# Design review: a minibinder against a PadR-family protein

The target was the transcription regulator PadR N-terminal domain-containing protein from a Candidatus Bathyarchaeota archaeon.

Target sequence: MYFNIIKELYKDDLLKIKMMKMSEMEEELVRGVIRNLSRLIILWILRQESRSGYNVLKEMQRLTEQKFHPGIVYPLLYELEDETFISGEWVRKNKRRIKRYTITEKGKELLNRLHRLFEFPMKEILHDFLSNKNS

Starting binder, 85 residues: DELIEQMVKYMSKTGDEKDAELFKEYVEEEAKKAKTPEEQLKAKAKIAFVLKLMEPVGGETLEQVVKALINGDEAKALELIKKLN

Computed backbone of the complex, before any changes:
Amino acid sequence: MYFNIIKELYKDDLLKIKMMKMSEMEEELVRGVIRNLSRLIILWILRQESRSGYNVLKEMQRLTEQKFHPGIVYPLLYELEDETFISGEWVRKNKRRIKRYTITEKGKELLNRLHRLFEFPMKEILHDFLSNKNS
Amino acid sequence: DELIEQMVKYMSKTGDEKDAELFKEYVEEEAKKAKTPEEQLKAKAKIAFVLKLMEPVGGETLEQVVKALINGDEAKALELIKKLN
């Protein structure tokens, strides 16, 4: 008898909780996608011209509208350099040194391959998600 | 914290002005996140690693600072960074 009343009262709370969780999941998914694409974005930035780590970080923030810290960006630069997708050179600026990064031929090949891969499979995945969710 | 102060001092002396400012901002944000002593030690290791990546002049010594912090030897890390300053 009052089980029906409880279900009715609880129904609105369940919908609210579910919608809040879905909104949080969407934000986490978007951040995760941007984070996973950060290596691609770095390669694209450096394909345009050689840049310092500082300028890469600032350009990433401009392009993605996301805040980046050296603790995120510089380890990515290190990994890309260690795997020879980019090369770094210390250049004198006055009495100090800055590191300038340049994309390598290996990095350009990776960028071209990732561009094709993401363009085709991502479109198919998104179409599947939108079709199923819109039912 | 004296270790963090030494790392910021080193970057300010050896790095470009923009890099030093960026590093200082990162250090402040990272230190605020660390509450427990274990978190503080890990934060210092991350900060030292970023310092090593941003400034190569102290290369091998900075690598030893990072390794000391990963091993929990904060006193050794402090001794090493002081030699650079």
């Amino acid at each position: 008898m009052y089980f029906n009343i409880i279900k009715e009262l609880y129904k609105d709370d369940l919908l609210k909780i579910k919608m809040m969780k879905m909104s949080e999941m969407e934000e986490e998914l978007v951040r995760g996608v941007i984070r996973n694409l950060s290596r691609l974005i770095i390669l694209w930035i450096l394909r345009q011209e050689s840049r310092s780590g500082y300028n890469v970080l600032k350009e990433m923030q401009r392009l993605t509208e996301q805040k980046f810290h050296p603790g995120i960006v510089y380890p990515l630069l290190y990994e890309l350099e260690d795997e020879t997708f980019i090369s770094g050179e210390w250049v004198r600026k006055n009495k100090r040194r800055i590191k300038r990064y340049t994309i390598t031929e290996k990095g350009k090949e990776l960028l071209n391959r990732l561009h094709r891969l993401f363009e085709f499979p991502m479109k198919e995945i998104l179409h599947d998600f939108l079709s199923n969710k819109n039912s | 914290d004296e270790l963090i102060e030494q790392m910021v001092k080193y970057m300010s002396k050896t790095g470009d002005e923009k890099d030093a400012e960026l590093f200082k901002e990162y250090v402040e944000e990272e230190a605020k996140k660390a509450k427990t002593p274990e978190e503080q030690l890990k934060a210092k290791a991350k900060i030292a690693f970023v310092l090593k990546l941003m400034e190569p002049v102290g290369g091998e010594t900075l690598e030893q600072v990072v390794k000391a912090l990963i091993n929990g030897d904060e006193a050794k890390a402090l001794e090493l960074i002081k030699k650079l300053n």

The site combined a helical surface, including target Y54, L57, P70, G71, Y74, P75 and Y78, with the loop residue H69 and strands carrying W90, K93, R96 and I98. The starting binder laid helices 2 and 3 against the helical surface, while the end of helix 1 and two loops reached the strands.

All structures here were modeled, so every effect on binding is a prediction rather than a measurement. Each mutant was made from and compared with the working design, the best design up to that point.

## 1. K13->V/M54->Q

Binder K13 in helix 1 grazed target R96, and M54 in helix 3 rested against target Y74. The pair was computed to be strongly unfavorable. No reliable pose emerged. A polar amide may have suited the aromatic ring less than methionine did, but neither mutation was tested alone.

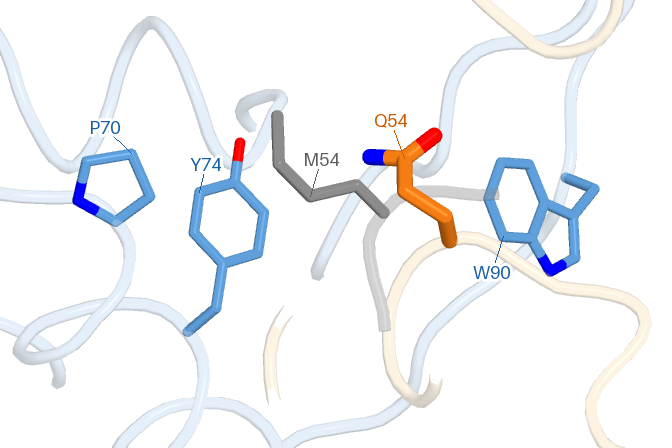
M54->Q overlaid on the earlier pose near target P70, Y74 and W90, with the old side chain gray, the new one orange and target residues blue. These views use one predicted model apiece and draw its polar contacts as dashes; the text counts only contacts that most of the models share.

## 2. Y26->W/E29->Q

In binder helix 2, Y26 lay against target P70 and G71, while E29 contacted and hydrogen-bonded to target H69. This mutant was computed to be favorable and became the working design. W26 kept both of tyrosine's contacts and took over the interactions with H69, leaving Q29 only brushing target K67. The larger indole probably helped by combining a broad face with a hydrogen-bond donor, although Q29 may also have contributed.

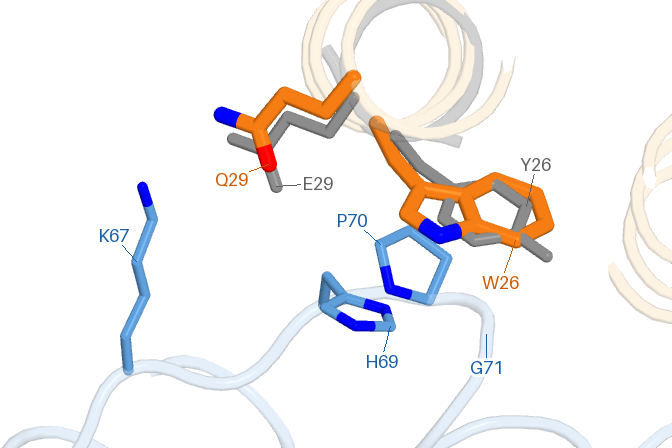
Y26->W/E29->Q near target K67, H69, P70 and G71, with the old binder overlaid on the new pose.

## 3. K46->L

Binder K46, in helix 3, leaned on target L9 and Y10. Leucine here was computed to be highly unfavorable, and the binder could not be placed with confidence. The position may prefer a flexible chain with a polar tip to a branched hydrocarbon.

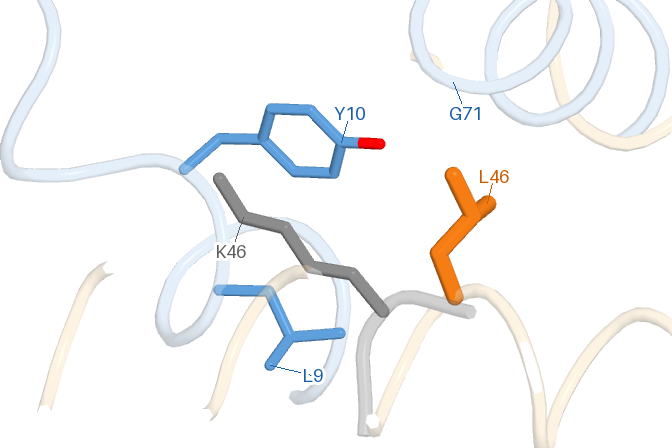
K46->L overlaid on the earlier pose beside target L9, Y10 and G71.

## 4. A45->D/V57->A

Binder A45 in helix 3 just reached target L9, while the loop residue V57 had no consistent target contact. Together the mutations were computed to be very unfavorable, leaving no dependable pose. Either a charge beside a leucine or lost support for the binder's loop could have been responsible.

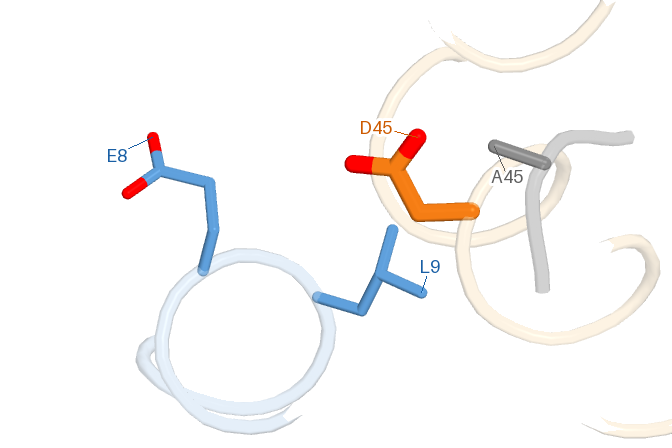
A45->D overlaid on the earlier pose near target E8 and L9.

## 5. I70->M

From helix 4, binder I70 contacted target I5. The change was computed to be strongly unfavorable, with no convincing placement on the target. Both side chains are hydrophobic, so isoleucine's stiffer, branched shape may have mattered, at the interface or within the binder.

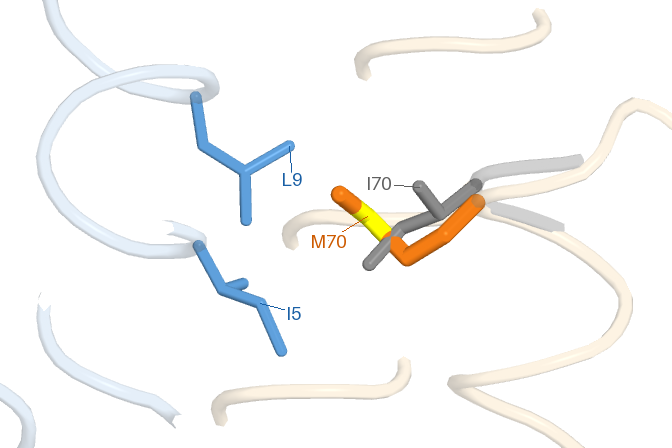
I70->M overlaid on the earlier pose beside target I5 and L9.

## 6. F49->N

In the working design, F49 of binder helix 3 nestled among target Y2, I5, I6 and L9. Asparagine was computed to be unfavorable. It made no lasting target contact, although binder L53 gained one with target P75. A small polar side chain presumably could not replace the ring's hydrophobic surface.

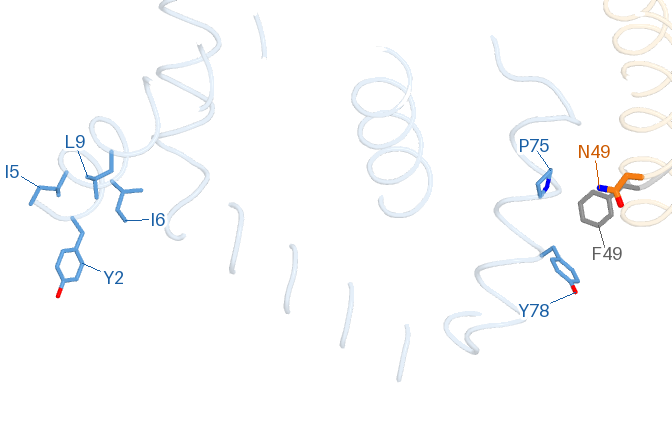
F49->N with target Y2, I5, I6, L9, P75 and Y78.

## 7. M11->A/V50->T

Binder M11 in helix 1 had no regular target partner, and V50 in helix 3 sat against target P70. The combination was computed to be markedly unfavorable.

T50 kept the P70 contact and hydrogen-bonded to target Y10. Binder K46 gained a backbone hydrogen bond to Y10 and a salt bridge to target D13, but binder E30 also came close to that like-charged aspartate. Repulsion, or lost internal packing around binder position 11, may have outweighed the added bonds.

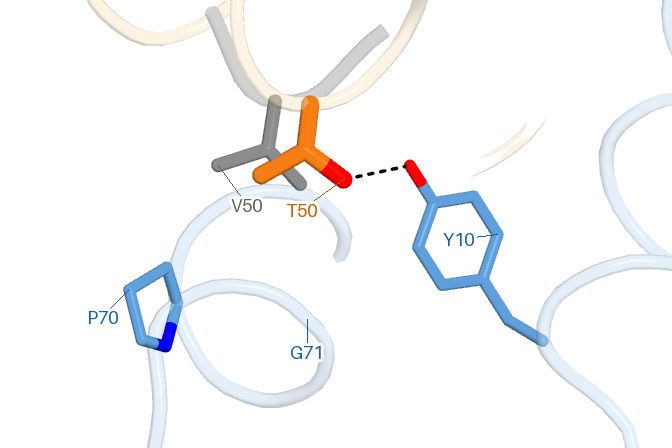
V50->T with target Y10, P70 and G71.

## 8. A45->L/I70->L

Binder A45 lightly touched target L9, and I70 rested on target I5. The two leucines were computed to be strongly unfavorable. The pose shifted, placing L45 against target I125 and L70 in faint contact with target P121 and I125. The reshaped hydrophobic surface may have fitted the earlier arrangement poorly.

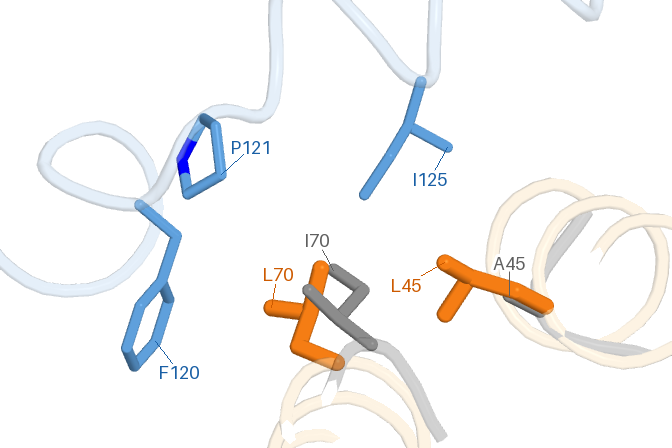
A45->L/I70->L near target F120, P121 and I125, with the old binder overlaid on the new pose.

## 9. G15->Y/P56->F

Both positions lay in binder loops, where G15 made a backbone hydrogen bond to target R96 and P56 pressed against target W90 and R97. The mutant was computed to be highly unfavorable and had no trustworthy pose. Glycine permits unusual backbone angles and proline restricts them, so either replacement could have reshaped a loop facing the strands.

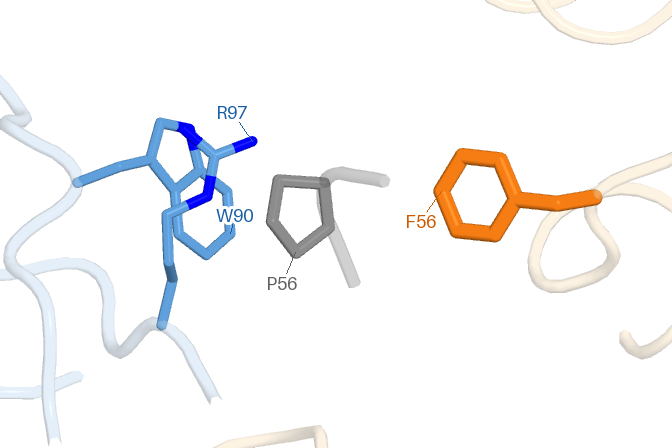
P56->F overlaid on the earlier pose beside target W90 and R97.

## 10. E55->N

The binder loop residue E55 made only glancing contact with target W90. Asparagine was computed to be very unfavorable, and the binder's placement became uncertain. So slight a contact did not explain so large an effect.

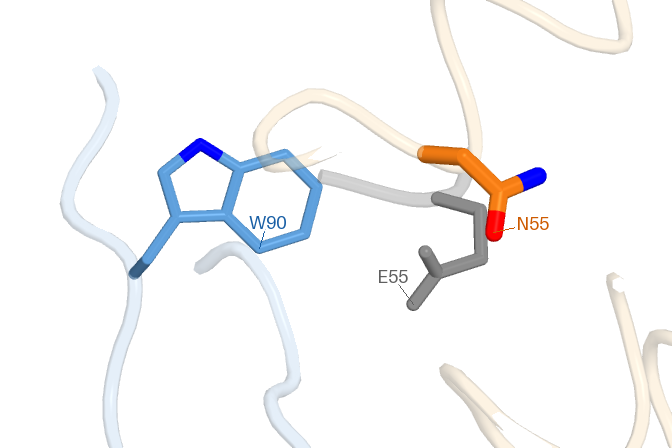
E55->N overlaid on the earlier pose near target W90.

## 11. A45->T/K46->Q

In binder helix 3, A45 skimmed target L9, while K46 lay along target L9 and Y10. This pair was computed to be roughly neutral and was not carried forward. T45 had no persistent contact, Q46 grazed target G71, and binder L53 gained contact with target P75. Neither the lysine's charge nor its contacts therefore seemed essential, at least alongside T45.

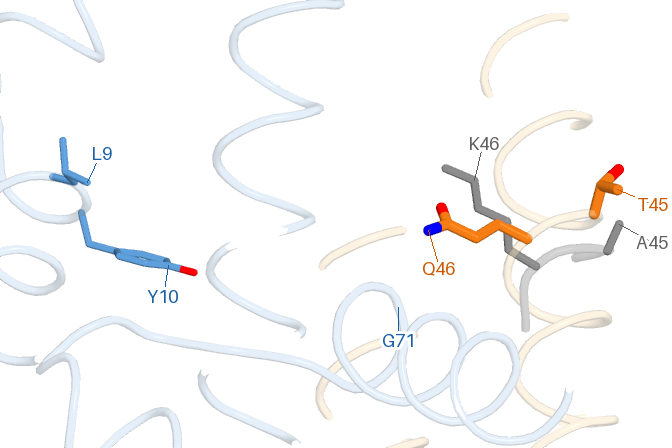
A45->T/K46->Q with target L9, Y10 and G71.

## 12. D19->I

Binder D19, in helix 2, hydrogen-bonded to target Y74. Its replacement was computed to be strongly unfavorable, and no reliable complex was found. Isoleucine's side chain cannot accept a hydrogen bond, which suggested that the tyrosine hydroxyl needed a polar partner here.

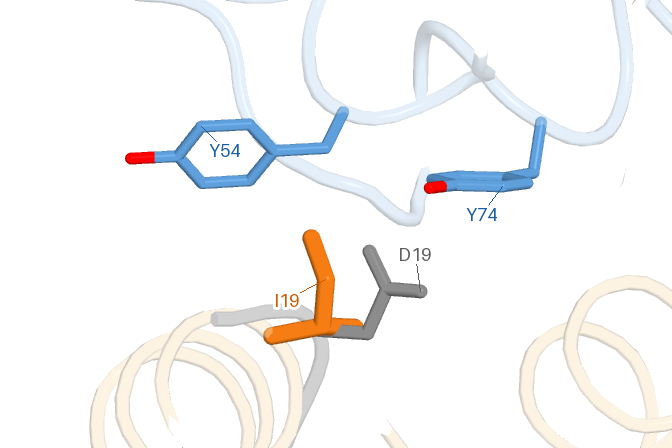
D19->I overlaid on the earlier pose beside target Y54 and Y74.

## 13. W26->F/E63->Q

Binder W26 covered target H69, P70 and G71 and hydrogen-bonded to H69, while E63 in helix 4 brushed target M1 and Y2. The double mutation was computed to be highly unfavorable, with the pose left unresolved. Phenylalanine is smaller and lacks the indole NH, a plausible cause that could not be separated from E63->Q.

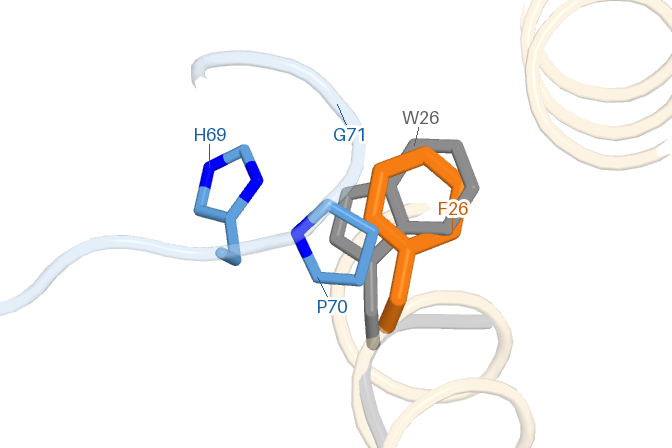
W26->F overlaid on the earlier pose near target H69, P70 and G71.

## 14. T14->W

At the end of binder helix 1, T14 scarcely reached target R96. Tryptophan was computed to be markedly unfavorable and yielded no credible pose. Its bulk may have disturbed the turn where the binder's backbone met R96.

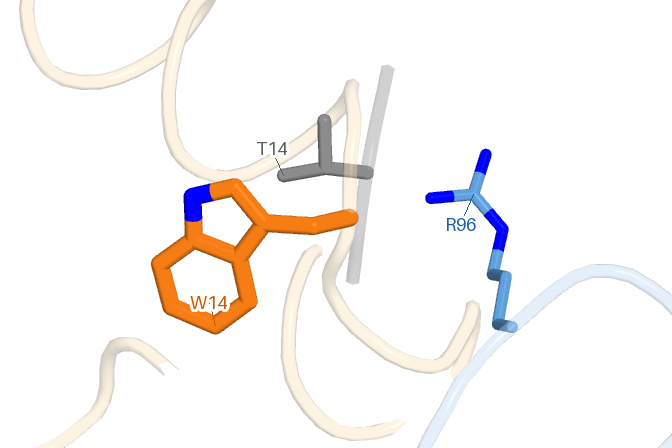
T14->W beside target R96.

## 15. L22->M/P56->A

Binder L22 in helix 2 fitted among target Y54, L57 and P70, and P56 lay against target W90 and R97. These mutations were computed to be very unfavorable, and the binder had no well-defined position. Both introduced flexibility, in a side chain or in the backbone, so either might have loosened the fit.

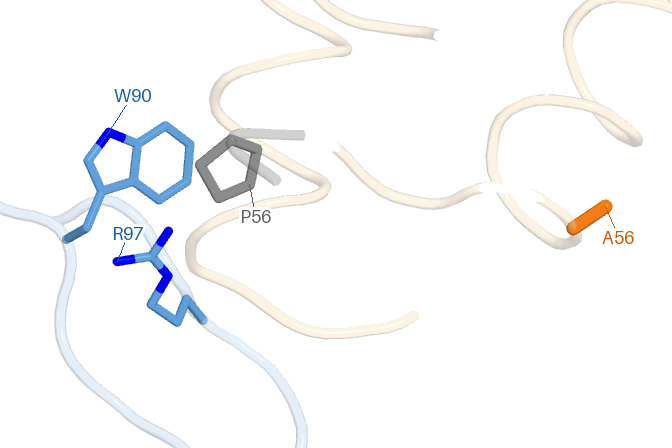
P56->A overlaid on the earlier pose near target W90 and R97.

## 16. D19->G/K46->R

Binder D19 held its hydrogen bond to target Y74, and K46 contacted target L9 and Y10. The pair was computed to be strongly unfavorable. No dependable pose remained. Glycine removed the hydrogen-bond acceptor and may have weakened helix 2, though the bulkier arginine could have shared the blame.

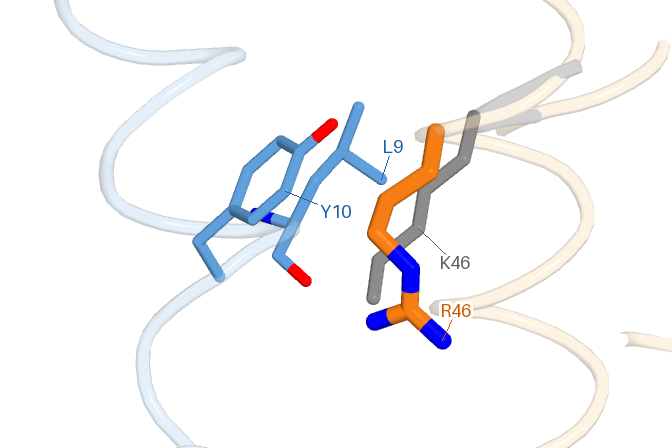
K46->R overlaid on the earlier pose beside target L9 and Y10.

## 17. D19->E

The short side chain of binder D19 met the target through its hydrogen bond to Y74. Glutamate was computed to be favorable and entered the working design. E19 retained that bond and also packed against target Y54 and Y74. Its extra methylene probably let it lie along the rings while still offering a carboxylate to the hydroxyl.

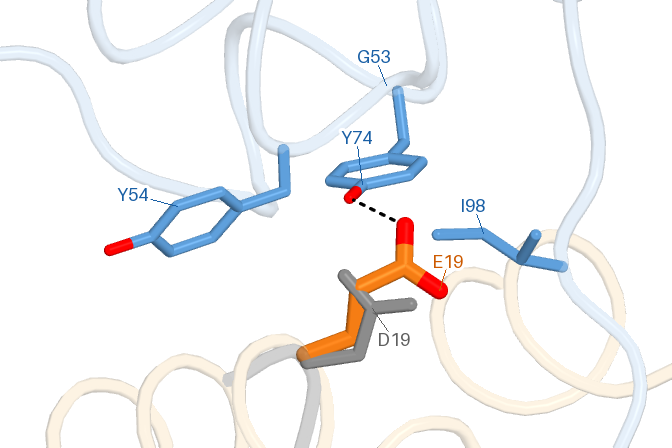
D19->E with target G53, Y54, Y74 and I98.

## 18. I47->V/E55->V

Binder I47 in helix 3 lacked a consistent target contact, and E55 in the following loop grazed target W90. The two valines were computed to be favorable, and both were kept. The contacts did not explain the gain, since V47 still had no regular partner and V55 only brushed W90. Given the result with asparagine at position 55, simply removing the charge was an unlikely explanation; loop shape or internal packing may have improved.

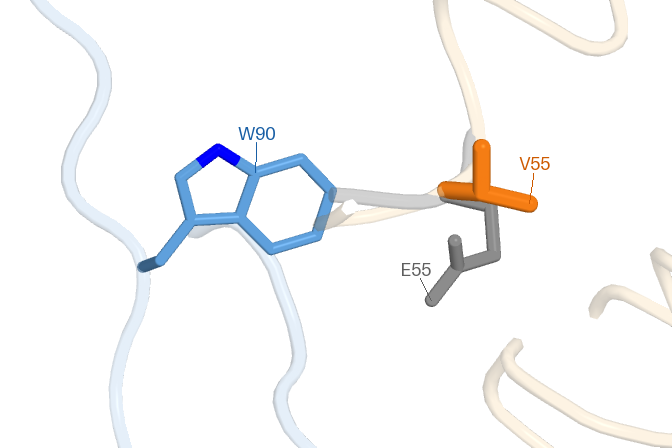
E55->V beside target W90.

## The final design

Mutant 18 was the best overall, carrying D19->E/Y26->W/E29->Q/I47->V/E55->V. It was computed to be far more favorable than the starting binder, and its interface was predicted with confidence.

Final sequence: DELIEQMVKYMSKTGDEKEAELFKEWVEQEAKKAKTPEEQLKAKAKVAFVLKLMVPVGGETLEQVVKALINGDEAKALELIKKLN

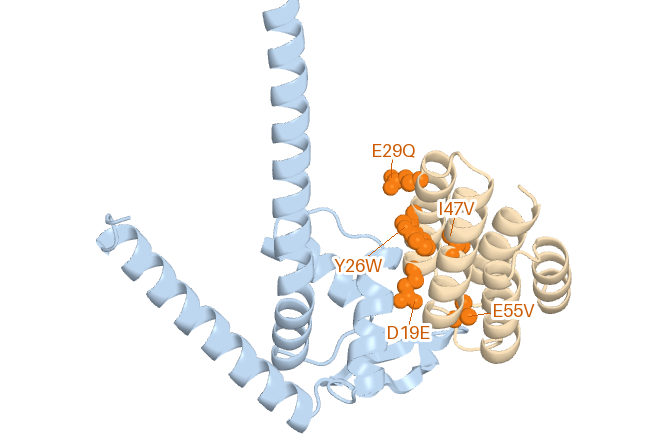
The final complex, with the target pale blue, the binder pale orange and side chains that differ from the start as orange spheres.

## What this target wanted from a binder

The predictions favored hydrophobic coverage of the target's helical surface, supported by side chains that both packed and hydrogen-bonded. On binder helix 2, that meant glutamate at 19 for target Y54 and Y74, leucine at 22 for target Y54 and L57, and tryptophan at 26 for target H69, P70 and G71. On helix 3, the nonpolar F49, V50, L53 and M54 together covered target P70, Y74, P75 and Y78.

At the strands, the models favored keeping binder G15 and P56. Binder S12, K13 and G15 made backbone hydrogen bonds to target R96, the acidic D16 paired with target K93, and P56 rested on target W90 and R97. Valines at binder 47 and 55 were favored as a pair.

The predictions argued against isoleucine at binder 19, asparagine at 49 or 55, tryptophan at 14, leucine at 46 and methionine at 70. Polar residues at 50 or 54, phenylalanine at 26 and replacements of G15 or P56 also fared badly, but were tested only in double mutants. Extra hydrogen bonds did not guarantee better predicted binding, and positions with little target contact were often sensitive to mutation.